Target, a DUF2188 domain-containing protein from Burkholderia: MTTSAPPPGQSPAVLHVFEQDGGWHWGITIPRSTGCGFKLIAFSEEIFSAEDAAQRDGARALAIVEAGGDS

Starting design, an 86-residue minibinder: SEELRRIIEEKVRELARELGLTLEPEFEEDQEPGIVNFTVEAYKNGTERYTFSVRYNAKKEGLLIKAIDENGNLVGARYMRVPLSQ

This is the structural model for those sequences.
Amino acid sequence: MTTSAPPPGQSPAVLHVFEQDGGWHWGITIPRSTGCGFKLIAFSEEIFSAEDAAQRDGARALAIVEAGGDS
Amino acid sequence: SEELRRIIEEKVRELARELGLTLEPEFEEDQEPGIVNFTVEAYKNGTERYTFSVRYNAKKEGLLIKAIDENGNLVGARYMRVPLSQ
């Protein structure tokens, strides 16, 4: 059963989109709950030719992460 | 692998230098099946704190490094392919 029940608190996952060498990428991080810092939990498998394409793909992955899935 | 760790440390040092950040000596490593994560803290001017978050995906042979300030803003990033056959 794919769990759809989030924990009582919300996961503050953050998506960043960035450009490198003419291509666009994304990465998703969460704050570490027991320590300082951030953990990178997902990043783009493709290199996108446009920022909005990377943003859309990253937003899709973020929604999966926030629903309790891992992309 | 020891080669992956060395590559990660070199690339984090390179990005830190470009951003004017001083790395703390402790690299925290987490491993999952097919995934390696590293976290290391850094500072600027002795007071501003930053986090380097690194993830390697062995299936895709992809490595991503993000540098994030204490408010969660991205201040630097690097993507590279790291094919390992060891």

The site lies mostly on the target's strands, which offer hydrophobic side chains (Phe18, Leu40, Phe43) and backbone groups for hydrogen bonding. Charged target residues Arg32, Lys39 and Glu45 lie nearby.

All structures and outcomes here are computed predictions, untested by experiment. Each mutant alters the template, meaning the best binder so far, and is compared with it.

## Mutant 1: N37H, R49E

Problem: What do N37H and R49E do to predicted affinity?

Solution: They reduce it sharply, and the template stays. Binder Asn37, on strand 2, hydrogen-bonds to the target's Leu40 backbone, while binder Arg49 only grazes target Cys36. The mutant has no reliable pose, so losing that bond is just one possible cause.

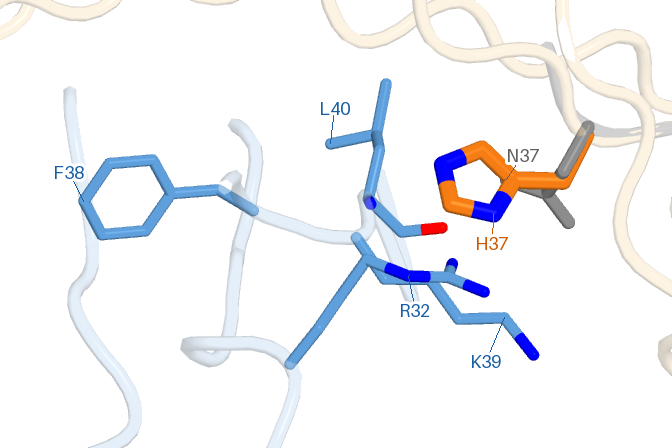
N37H near target Phe38, Lys39 and Leu40, with the old side chain gray, the new orange and the target blue. These views use one predicted model apiece and draw its polar contacts as dashes; a bond that most other predictions lack is treated as absent in the text.

## Mutant 2: E32P, A77R

Problem: What would you expect E32P and A77R to do to binding strength?

Solution: Weaken it greatly, the model predicts, with no dependable complex. In the template, Glu32 forms a salt bridge with target Lys39, and Ala77 rests against target Phe18. Proline may distort binder strand 1, and arginine may crowd the ring.

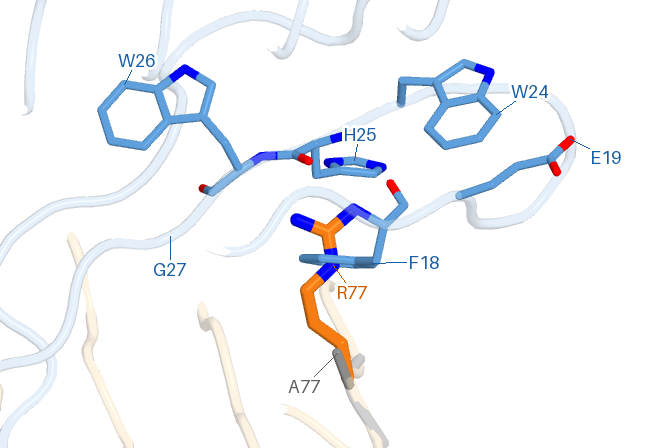
A77R near target Phe18 and His25.

## Mutant 3: D30E, G62L

Problem: Is the D30E, G62L mutant predicted to hold the target more tightly?

Solution: Seemingly yes, and it becomes the template. On binder strand 1, the longer Glu30 turns a marginal contact with target Lys39 into a salt bridge. On strand 4, Leu62 meets target Phe43 and Glu45, where glycine hardly reaches Phe43; binder Asn57 loses contact with that ring. Either mutation could supply the gain.

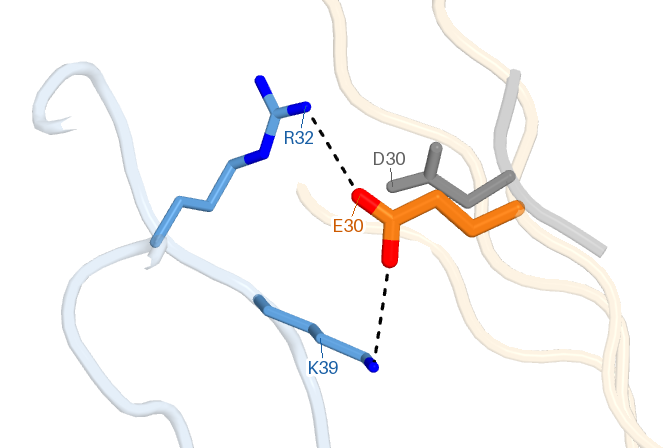
D30E near target Arg32 and Lys39.

## Mutant 4: R55W, I68V

Problem: What's the binding verdict on R55W with I68V?

Solution: Unfavorable: far weaker predicted binding, with no trustworthy pose. Binder Arg55, on strand 3, hydrogen-bonds to the target backbone at Leu40 and Ile41 and lies against both residues and Phe43. Tryptophan probably cannot reproduce those bonds, although shortening binder Ile68, on strand 4, could also cost packing against target Phe38.

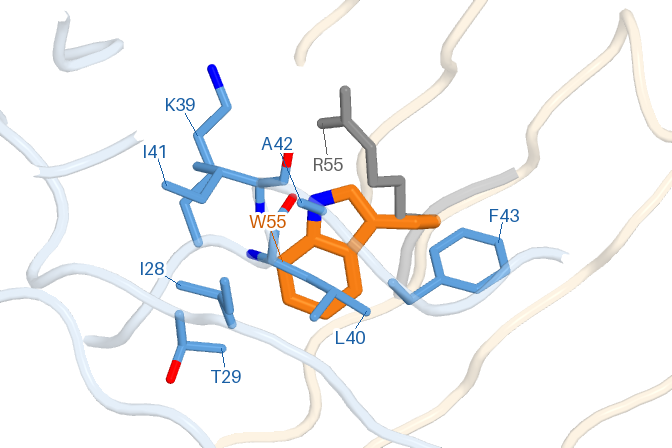
R55W near target Leu40, Ile41 and Phe43.

## Mutant 5: E32N, L64F

Problem: In the computational model, do E32N and L64F tighten or loosen the complex?

Solution: They loosen it greatly, and the binder shifts. Its neutral Asn32 loses the salt bridge to target Lys39. On strand 4, binder Leu64 touches target Phe18, Leu40 and Phe43, whereas phenylalanine meets Phe43 and Glu45. Binder Arg55 gains a salt bridge to target Glu45, but binder Asn37 loses its backbone bond.

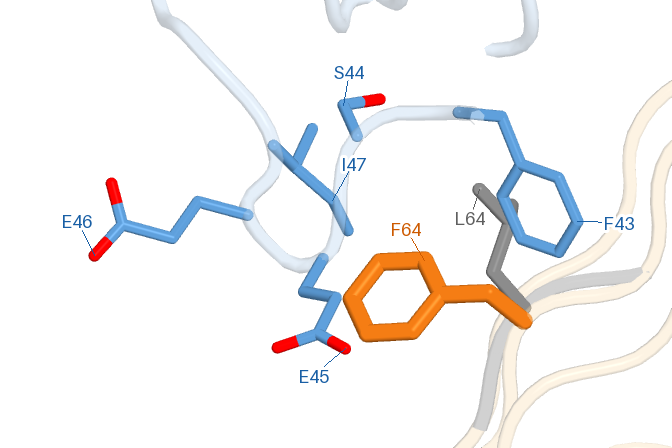
L64F near target Phe43 and Glu45.

## Mutant 6: E28D

Problem: What does E28D do to predicted affinity?

Solution: It leaves it about the same, so the template keeps Glu28. Both acids form a salt bridge from binder strand 1 to target Arg32, suggesting that charge matters more than length here.

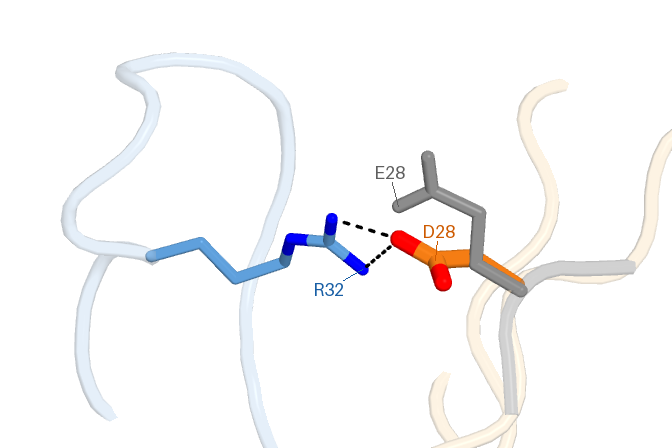
E28D near target Arg32.

## Mutant 7: L74V, A77E

Problem: How would you expect L74V and A77E to affect binding?

Solution: They weaken it in the prediction. The binder's loop residue Leu74 touches target His16 and Phe18, but valine reaches only His16. Binder Glu77, on strand 5, keeps alanine's contact with target Phe18, perhaps placing a charge awkwardly. Among other shifts, binder Lys66 loses its hydrogen bonds to target His16 and Gly27.

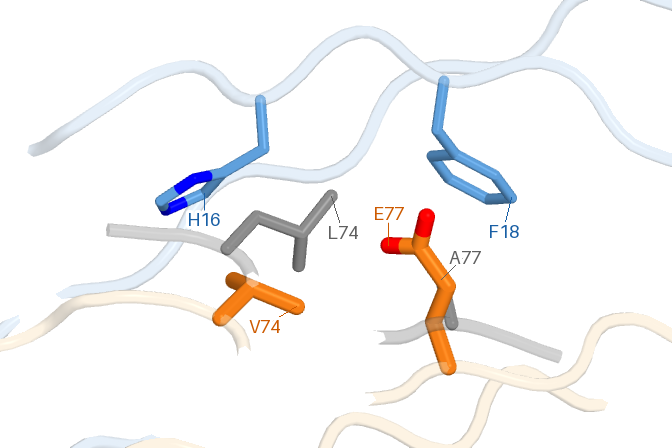
L74V and A77E near target His16 and Phe18.

## Mutant 8: Y79F

Problem: Does the modelled Y79F mutant hold on more tightly?

Solution: Seemingly not; its predicted grip loosens. On binder strand 5, either ring contacts target Phe18, His25, Phe43 and Ile47, and the backbone still bonds to target Gln20. The hydroxyl appears useful, but these contacts do not explain why.

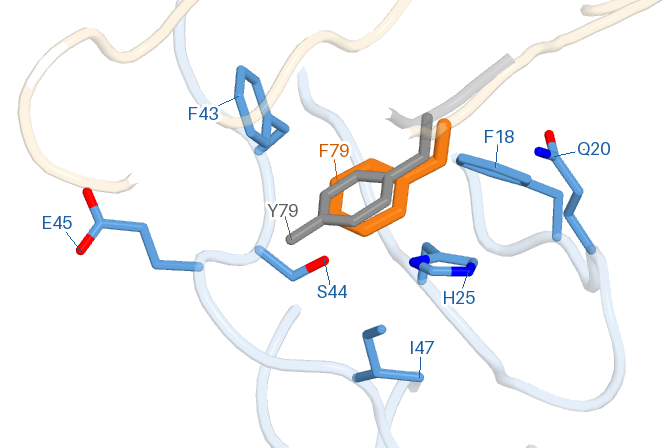
Y79F near target Phe18, His25, Phe43 and Ile47.

## Mutant 9: E30F, L74N

Problem: What's the binding verdict on E30F with L74N?

Solution: Unfavorable: much weaker computed binding, and an uncertain placement. Binder Phe30 cannot keep glutamate's salt bridge to target Lys39, and polar Asn74 replaces the binder leucine covering target His16 and Phe18. Both may contribute.

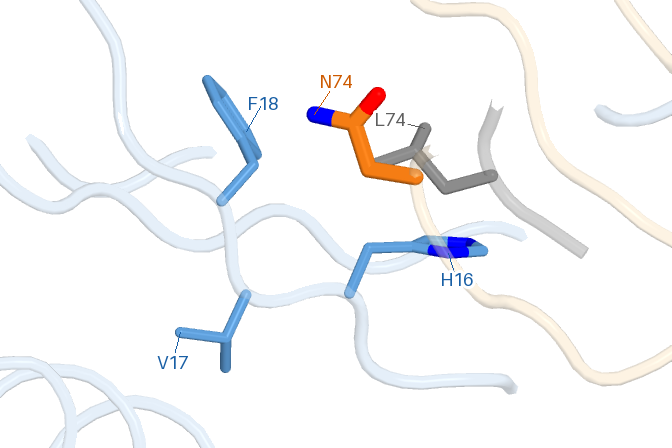
L74N near target His16 and Phe18.

## Mutant 10: R49L, T51S

Problem: Do R49L and T51S tighten or loosen the modelled complex?

Solution: They loosen it severely, leaving no credible pose. On the template's strand 3, Arg49 brushes target Cys36 and Thr51 sits against target Gly37. Such modest contacts do not explain so large a loss.

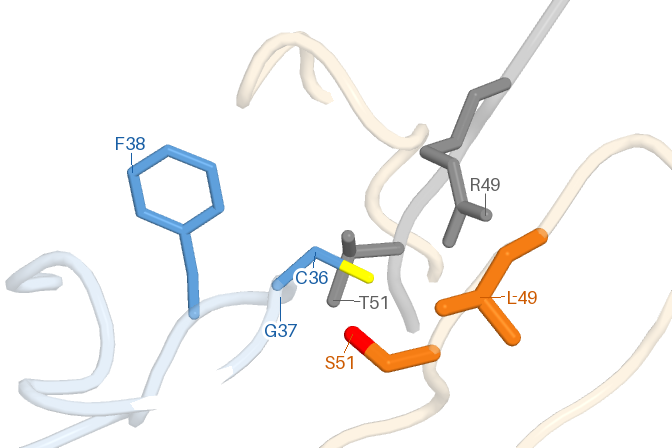
R49L and T51S near target Cys36, Gly37 and Phe38.

## Mutant 11: S53T, N73I

Problem: What do S53T and N73I do to predicted affinity?

Solution: They leave it much the same, and neither is kept. Like serine, binder Thr53 offers a hydroxyl from strand 3, bonding to the target backbone at Phe38 and Leu40. Binder loop position 73 only skims target His16 either way. Binder Lys66 loses its bond to target Thr29.

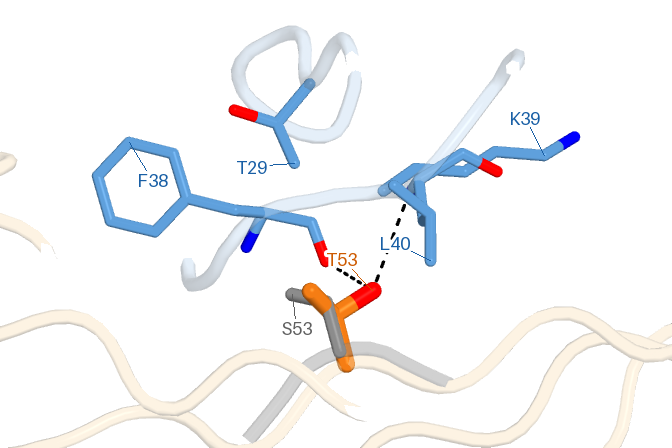
S53T near target Phe38 and Leu40.

## Mutant 12: T39Y, K60N

Problem: What would you expect T39Y and K60N to do to binding?

Solution: Strengthen it, by prediction, so both enter the template. On strand 2, binder Tyr39 lies against target Arg32 and Lys39, where threonine reaches only Arg32. In a binder loop, Asn60 replaces lysine's packing against target Glu45 with a hydrogen bond, and binder Tyr79 gains a bond to that glutamate's backbone. The credit cannot be divided from this mutant.

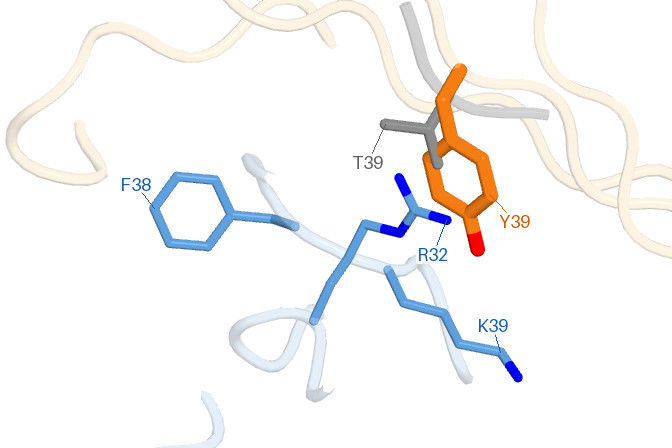
T39Y near target Arg32 and Lys39.

## Mutant 13: T51H, L64Y

Problem: Is the T51H, L64Y mutant expected to hold on more tightly?

Solution: Seemingly not; its computed grip loosens. Binder His51 adds target Cys36 and Phe38 to its Gly37 contact. Binder Tyr64 hydrogen-bonds to target His25 and Ser44 but leaves Leu40, while binder Tyr79 loses target Phe43 and Glu45. The new contacts may not repay the disturbed hydrophobic packing.

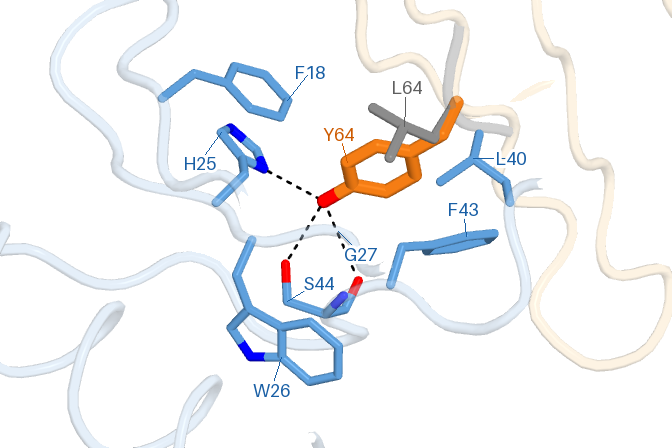
L64Y near target His25, Leu40, Phe43 and Ser44.

## Mutant 14: Y39Q

Problem: What's the binding verdict on Y39Q?

Solution: Unfavorable: far weaker predicted binding, without a settled pose. Binder Tyr39 offers a broad ring to the long side chains of target Arg32 and Lys39, a surface that flexible glutamine probably cannot supply.

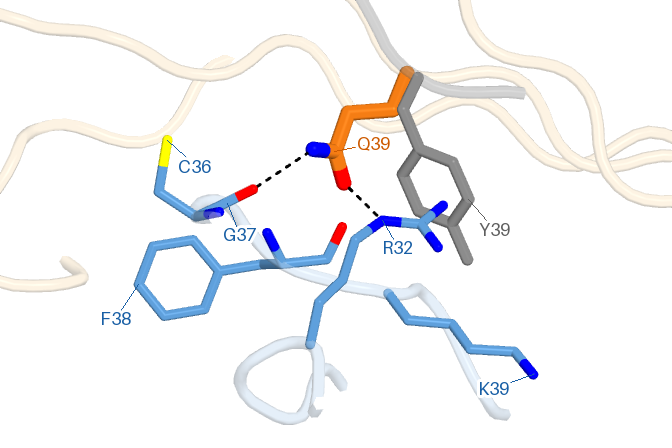
Y39Q near target Arg32, Phe38 and Lys39.

## Mutant 15: Y39S, R78I

Problem: In the model, do Y39S and R78I tighten or loosen the complex?

Solution: They loosen it greatly, and the binder cannot be placed reliably. Serine removes the ring facing target Arg32 and Lys39. Binder Arg78, on strand 5, scarcely meets target Gln20, so Y39S is the likelier cause, though it is not tested alone.

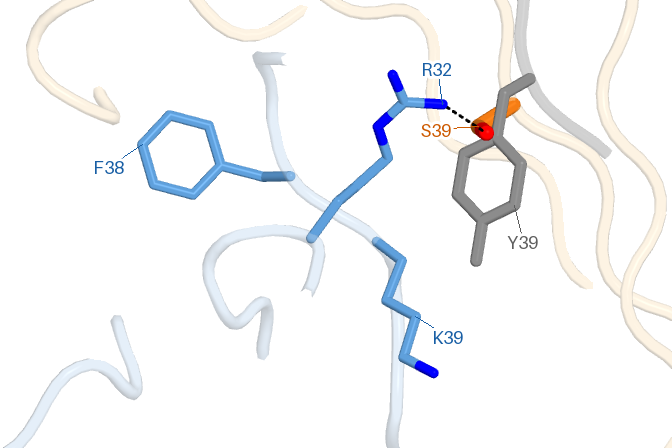
Y39S near target Arg32, Phe38 and Lys39.

## Mutant 16: Y39E

Problem: What does Y39E do to predicted affinity?

Solution: It reduces it sharply, with no convincing pose. An acid might seem suited to target Arg32 and Lys39, but charge apparently cannot replace tyrosine's packing. Earlier templates dock with threonine here, so losing the ring is only a partial explanation.

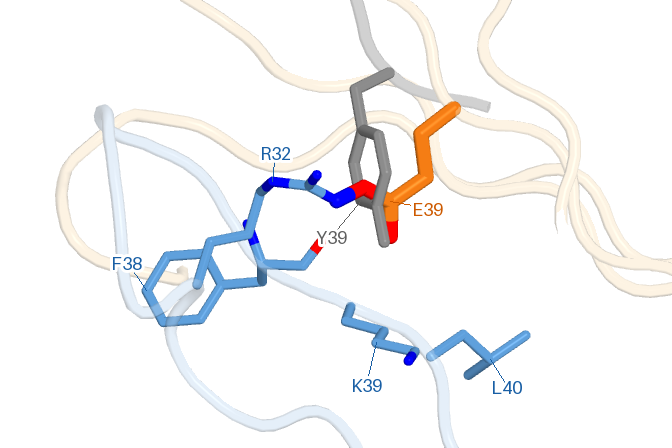
Y39E near target Arg32, Lys39 and Leu40.

## Mutant 17: K66F

Problem: What would you expect K66F to do to binding strength?

Solution: Increase it, the model predicts, and the mutation is kept. On strand 4, binder Phe66 retains lysine's packing against target His16, Gly27, Thr29 and Leu40 and adds Phe18. Lysine's hydrogen bonds disappear, as does binder Gly72's bond to target His16, while binder Glu30 gains a salt bridge to target Arg32. Burying a ring here plausibly costs less than burying a charge.

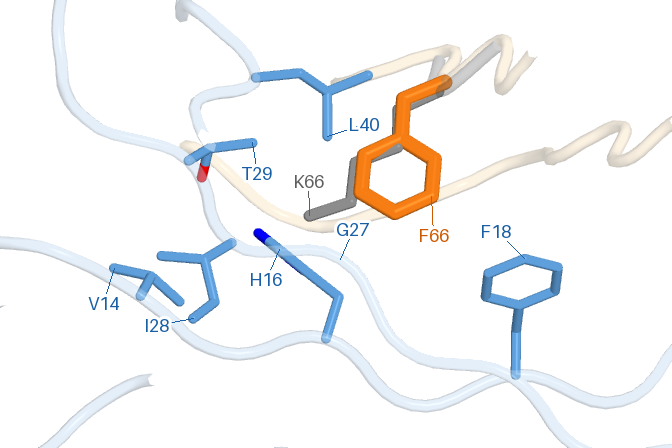
K66F near target His16, Phe18, Gly27, Thr29 and Leu40.

## What this target wants

The best design carries D30E, G62L, T39Y, K60N and K66F, and ranks far above the start, with a confidently predicted interface.

Its sequence: SEELRRIIEEKVRELARELGLTLEPEFEEEQEPGIVNFYVEAYKNGTERYTFSVRYNAKNELLLIFAIDENGNLVGARYMRVPLSQ

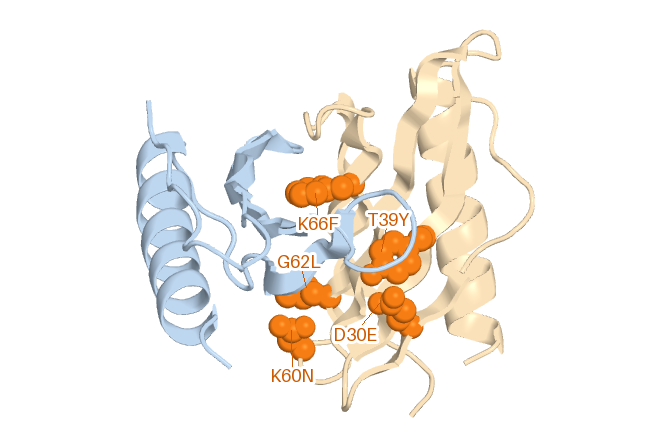
The final complex, with the target pale blue, the binder pale orange and side chains that differ from the start as orange spheres.

The predictions favor hydrophobic cover for target Phe18, Leu40 and Phe43, supplied by binder Leu62, Leu64, Phe66, Leu74, Ala77 and Tyr79. They also favor hydrogen bonds to the target backbone at Phe38, Leu40 and Ile41, from binder Asn37, Arg55 and serine or threonine at 53. Target Arg32 and Lys39 are best met by binder acids at 28, 30 and 32, with tyrosine at 39.

In the binder, the predictions argue against glutamine or glutamate at 39 and against removing Tyr79's hydroxyl. Less certainly, because the mutations come in pairs, they discourage aromatic rings at 64, charges at 77, smaller residues at 74, losing the acids at 30 or 32, and replacing Asn37, Thr51 or Arg55.